# Fitting a helical minibinder to LptA

How can a helix cover a greasy protein surface while also satisfying the polar groups along its edges? That was the problem posed by LptA, the periplasmic lipopolysaccharide transport protein, here from Psychrobacter. The site consisted mostly of β-strands, with aliphatic and aromatic side chains bordered by glutamines, threonines and charged loops. All structures and binding effects here were computed, and would need experiments to confirm them.

Target sequence: MLPLYSQALPSDANQEIKLLADKATYSERTGVTSYSGNVIITQGTLKLTADNITVNLSQQRSINSAVATGRPATMQQVVTQEKGLAKGQANEIEYNAVNGIITLKGNAKLTQNGASFAGNVIRYSLKAGDVEATAGSSQRVELILPPSSNTNQSGIR

Starting binder: SSSSDSERLELIILLALAKFIYIIQKFMYRIIYLAFGGSPSERKELEEFQREMEEAMEKAEAKLKEAAS

The 69-residue binder laid its first helix along the strands, while its second touched the margins of the site. Each mutant was built from, and compared with, the best design so far, called the baseline. Target residues are always identified as such, and all others belong to the binder.

1. A35L with A68L was predicted to strengthen binding. Near the end of the first helix, A35 had only grazed target F117 and L143, whereas leucine settled against F117. L68, at the end of the second helix, just brushed target R61. Better nonpolar coverage of the phenylalanine was a plausible cause, although neither mutation was tested alone. Both entered the baseline.

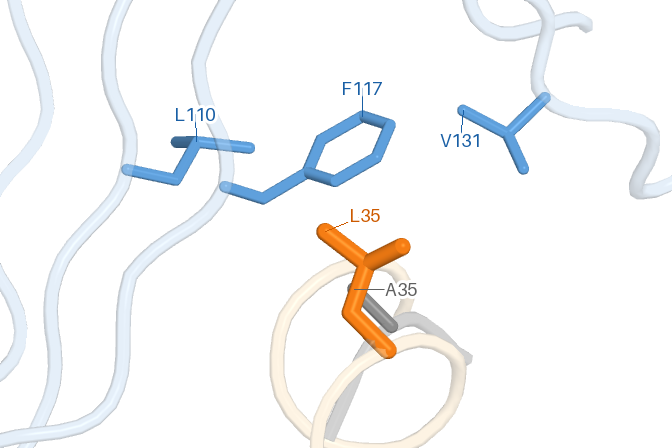
A35L near target L110, F117 and V131, with the old side chain gray, the new one orange and target residues blue. In every panel, a dashed line is a polar contact in that particular model; a bond that most other predictions lack is treated as absent in the text.

2. I32V left predicted binding about the same. Valine, one carbon shorter, kept the contacts with target K83 and Q112 but no longer reached A86. That touch seemed dispensable, and the baseline stayed as it was.

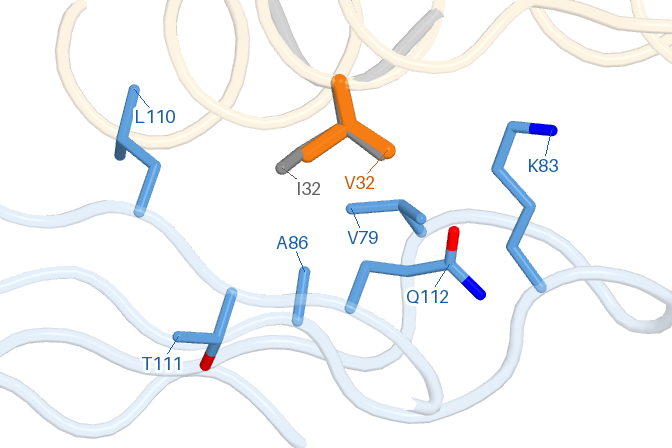
I32V beside target K83, A86 and Q112.

3. Together, F36R and S39K were predicted to weaken binding sharply. F36 had nestled among target Q112, A115, S116, F117, L143 and L145, while S39, in the connecting loop, had hydrogen-bonded to target E82. The mutant could not be placed reliably, so its contacts were unknown. Putting a charge into the ring's largely nonpolar niche was a likely problem, but the lysine may have contributed.

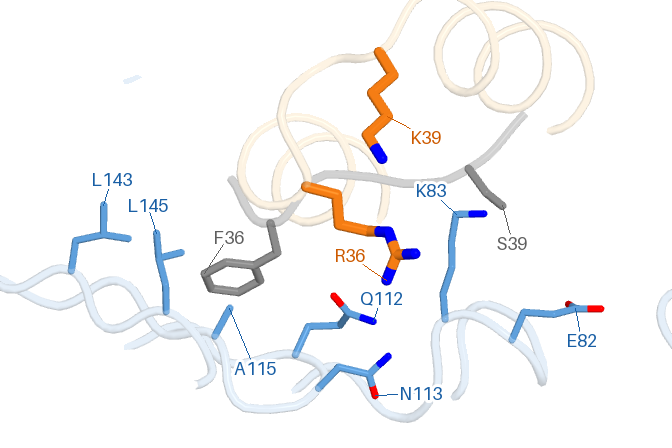
F36R and S39K, with target E82, K83, Q112, A115, L143 and L145.

4. Binding was predicted to weaken with I32E. Glutamate gave up target A86 but reached V79 and T80, and formed hydrogen bonds to T80 and Q112. Elsewhere, Q25 lost its hold on target Q77. Since valine had been tolerated, the new bonds probably failed to repay the cost of taking a carboxylate partly out of water.

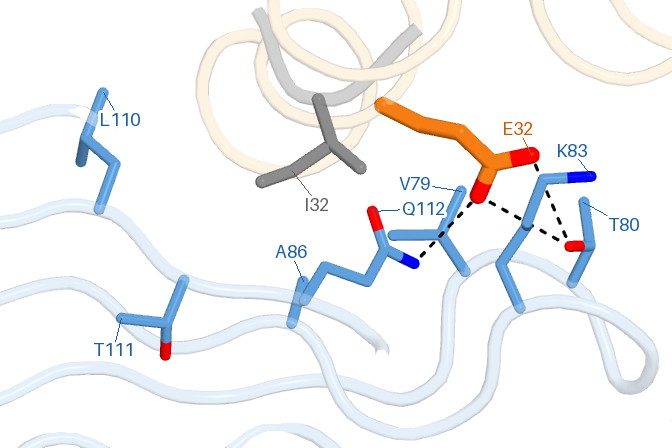
I32E among target V79, T80, K83 and Q112.

5. F27L produced a large predicted weakening of binding. From the middle of the first helix, phenylalanine had spanned target M75, I102, L104, L110 and Y124. Leucine fell short of L104 and L110, and neighboring residues lost their contacts with target L126. Being hydrophobic was evidently not enough here, as the pocket seemed to need the ring's size and shape.

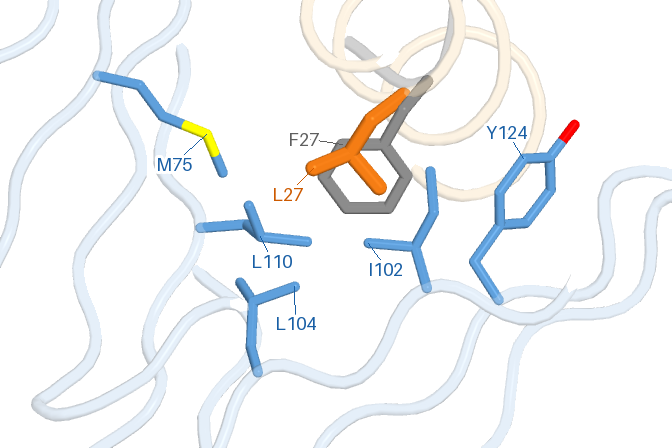
F27L with target M75, I102, L104, L110 and Y124.

6. The combination Y29F, S41R and E42L was predicted to weaken binding. Phenylalanine still touched target V79 but lost tyrosine's hydrogen bond to its backbone and the contact with target Q77. E42, early in the second helix, had made a hydrogen bond to target T80 and a salt bridge to K83, despite the like charge of E82 nearby. Neither L42 nor R41 found a lasting partner. Losing this polar attachment may have driven the result.

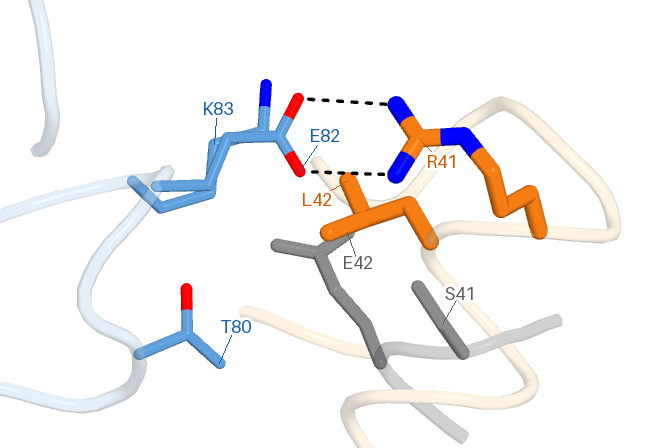
E42L and S41R near target T80, E82 and K83.

7. Y29I made no appreciable difference to predicted binding. Isoleucine only skimmed target V79, giving up the backbone hydrogen bond and target Q77, while L46 gained a contact with V79. Tyrosine therefore looked replaceable, which pointed suspicion in the previous mutant toward the other mutations. The baseline kept Y29.

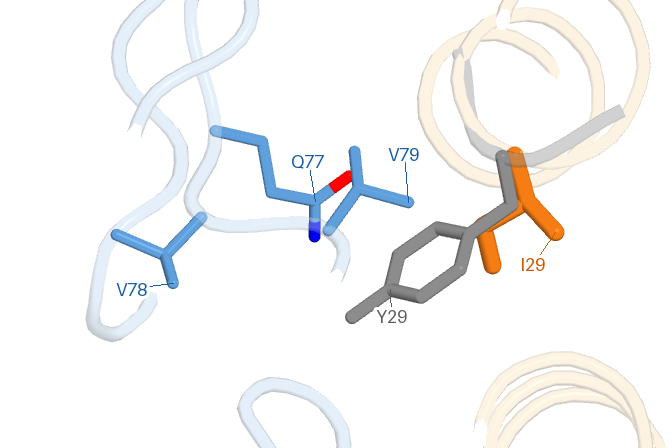
Y29I alongside target Q77, V78 and V79.

8. L17F was predicted to weaken binding. In the baseline model, this first-helix leucine rested on target L19, and phenylalanine added target T33, Y35, I41, I53 and V55. The extra contacts did not explain the outcome. The rigid ring may have crowded the site and shifted the binder, since distant S39 and E42 lost contacts with target E82 and T80, respectively.

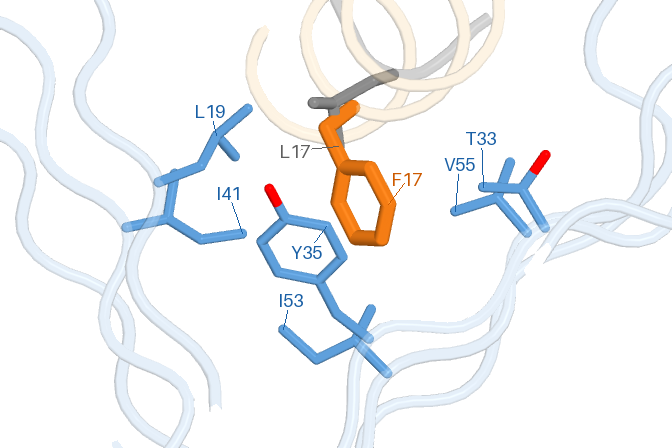
L17F surrounded by target L19, T33, Y35, I41, I53 and V55.

9. Pairing F20L with E42N also weakened predicted binding. F20 had lain against target L48, A66 and Y95, whereas leucine touched L48, I53 and V55. The short, neutral N42 kept none of glutamate's links to target T80, E82 and K83. Either the smaller core residue or the missing salt bridge could have been responsible.

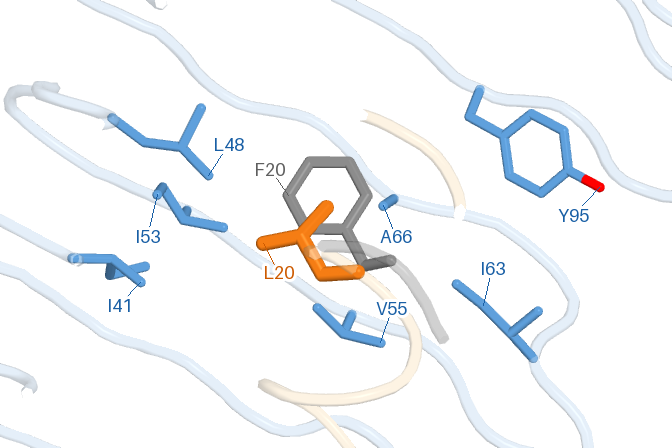
F20L with target L48, I53, V55, A66 and Y95.

10. With M53P, binding was predicted to weaken. Proline touched target A13 just as methionine had, but it lacks the backbone NH that a helix uses for hydrogen bonding. Distortion of the second helix could account for losses farther away, including Q25's hydrogen bond to target Q77 and E42's snug fit against target T80.

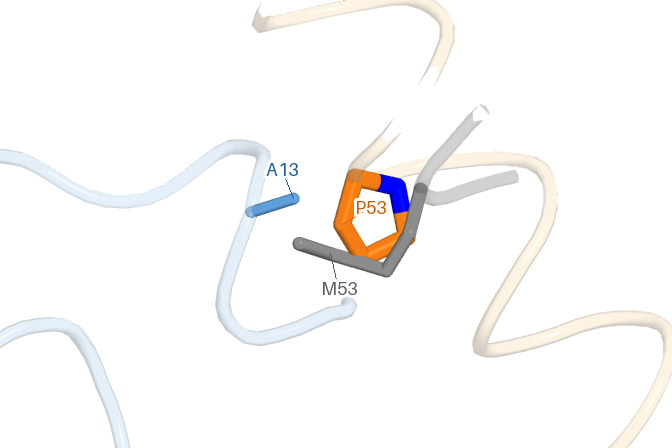
M53P next to target A13.

11. F49R was predicted to strengthen binding. On the second helix, phenylalanine had made glancing contact with target S11 and A13, and arginine was similarly loose against target L9 and S11. Elsewhere, Y29 gained a hydrogen bond to target Q77 and L35 reached target L110. The local contacts explained little, though arginine may suit a watery edge better than an underused aromatic ring. R49 joined the baseline.

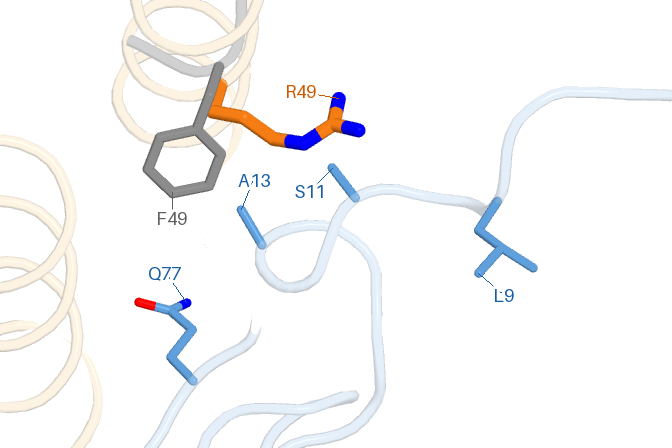
F49R near target L9, S11 and A13.

12. Combining R8K, K26F and M28W was predicted to weaken binding. K8 lost arginine's salt bridge to target E28, while F26 leaned on target L126 as lysine had. Tryptophan kept target M75, A86 and K87, exchanged Q76 for Q77 and added G88 and L110, but F27 and L35 both lost L110. The bulky indole may have displaced its neighbors, although the broken salt bridge offered another explanation.

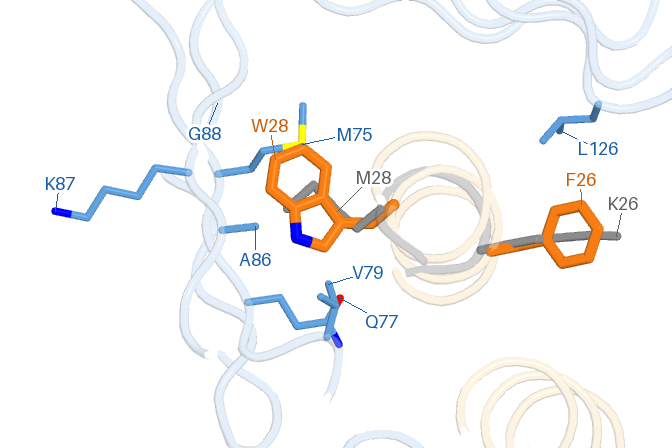
M28W and K26F, with target M75, Q77, A86, K87, G88 and L126.

13. K19D, F27L and M53R together were predicted to weaken binding greatly. D19 lost lysine's hydrogen bond to the backbone of target R61, and L27 again missed target L110. R53 retained target A13 and hydrogen-bonded to target Q43, while Q25 lost its own bond to that residue. F27L had caused a large drop alone, making it the leading suspect.

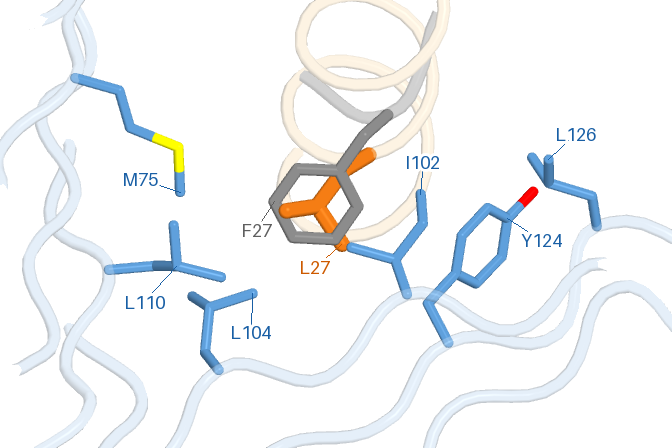
F27L shown with target M75, I102, L104, L110, Y124 and L126.

14. Predicted binding was essentially unchanged by I32L. Leucine held on to target V79 and Q112 but let go of K83 and A86. Together with the valine and glutamate mutants, this suggested that nonpolar character mattered more here than exact shape. I32 stayed.

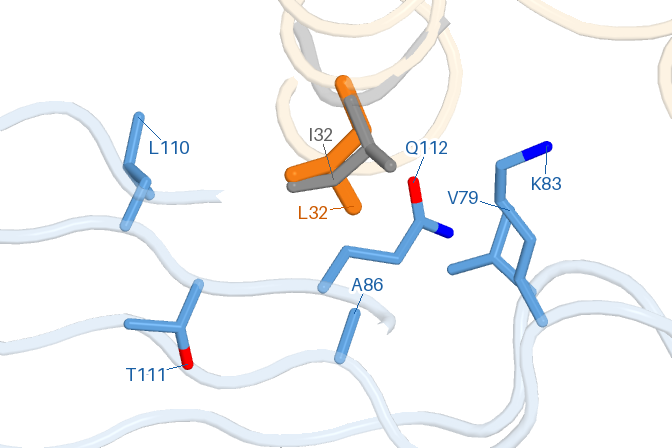
I32L beside target V79, K83, A86 and Q112.

15. I12A with G38A had little effect on predicted binding. Early in the first helix, alanine lost isoleucine's contact with target Y26 but still touched R61, which also gained a salt bridge from D5. In the loop, A38 skimmed target K83 as glycine had. Both positions seemed forgiving, possibly helped by the new charge pair, and neither mutation was kept.

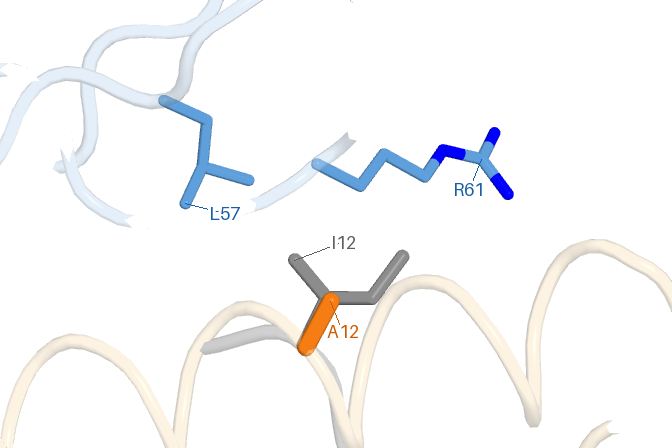
I12A near target L57 and R61, with the old binder overlaid on the new pose.

16. The mutant carrying L17V, S39N and E42Q was predicted to weaken binding. Valine kept target Y35 and I41 but no longer reached target I17 and L19, and N39 had no stable partner. Q42 hydrogen-bonded to target E82 in place of glutamate's links to T80 and K83. Every replacement of E42 had now accompanied a predicted loss, though always alongside other mutations.

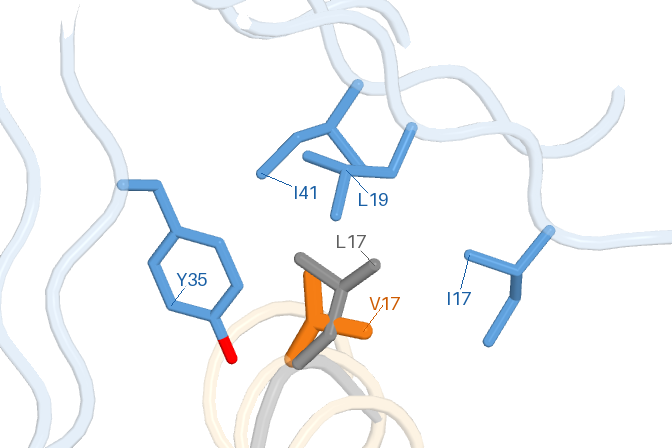
L17V with target I17, L19, Y35 and I41.

17. K19I, I24L and M53N were jointly predicted to strengthen binding. I19 gave up the hydrogen bond to target R61's backbone but stayed against target I63. L24 touched target L48 and M75 as isoleucine had, and N53 drew back slightly from target A13. Nearby, F20 traded target L48 for A68, and Y22 reached target A13. Removing a charge beside a nonpolar residue, or subtly reseating the helix, might have helped, but no mutation could be credited individually. All three were kept.

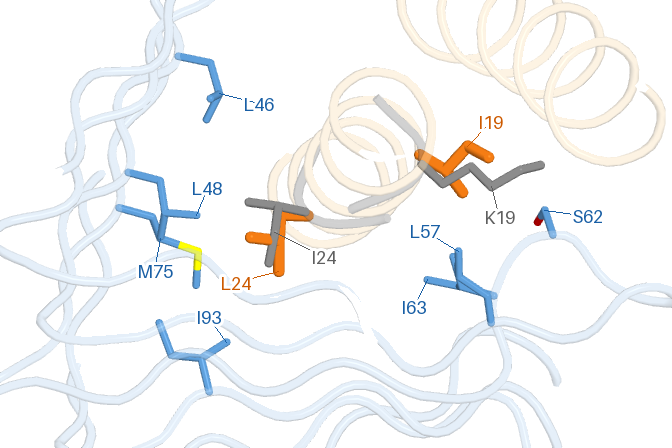
I24L and K19I, with target L46, L48, I63 and M75.

This last mutant was the best design overall. It carried K19I, I24L, A35L, F49R, M53N and A68L, and was predicted to bind far more strongly than the starting binder.

Final binder: SSSSDSERLELIILLALAIFIYILQKFMYRIIYLLFGGSPSERKELEERQRENEEAMEKAEAKLKEALS

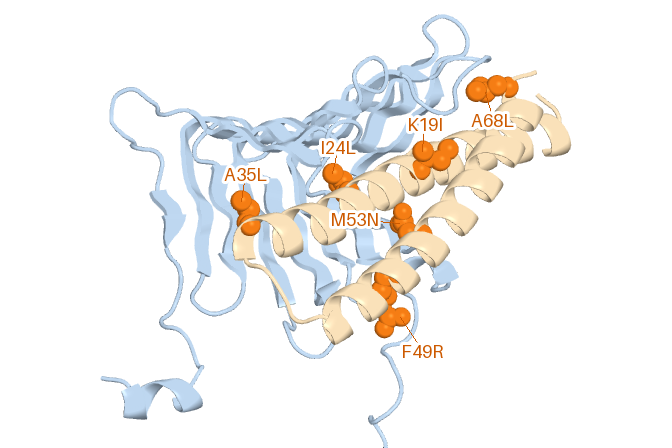
The final complex, with the target pale blue, the binder pale orange and side chains that differ from the start as orange spheres.

For this target, the predictions favored a long hydrophobic helical face with carefully sized side chains. The clearest requirement was phenylalanine at 27, filling the pocket around target M75, L104, L110 and Y124. Leucine was preferred at 17, near target L19, Y35 and I41, and position 32 accepted isoleucine, valine or leucine. Evidence from combined mutations also supported phenylalanine at 20 and 36, methionine at 28, isoleucine at 19, and leucine at 24 and at 35, the latter against target F117.

Along the edges, the predictions favored arginine at 49 and, less certainly, glutamate at 42 to pair with target T80 and K83. The best design also retained R8's salt bridge to target E28 and Q25's hydrogen bonds to target Q43 and Q77, while positions 12, 29 and 38 tolerated the substitutions tried. The changes to avoid were shrinking F27, enlarging L17 to a ring, putting proline in the second helix, and placing a charge at 32 or, probably, 36.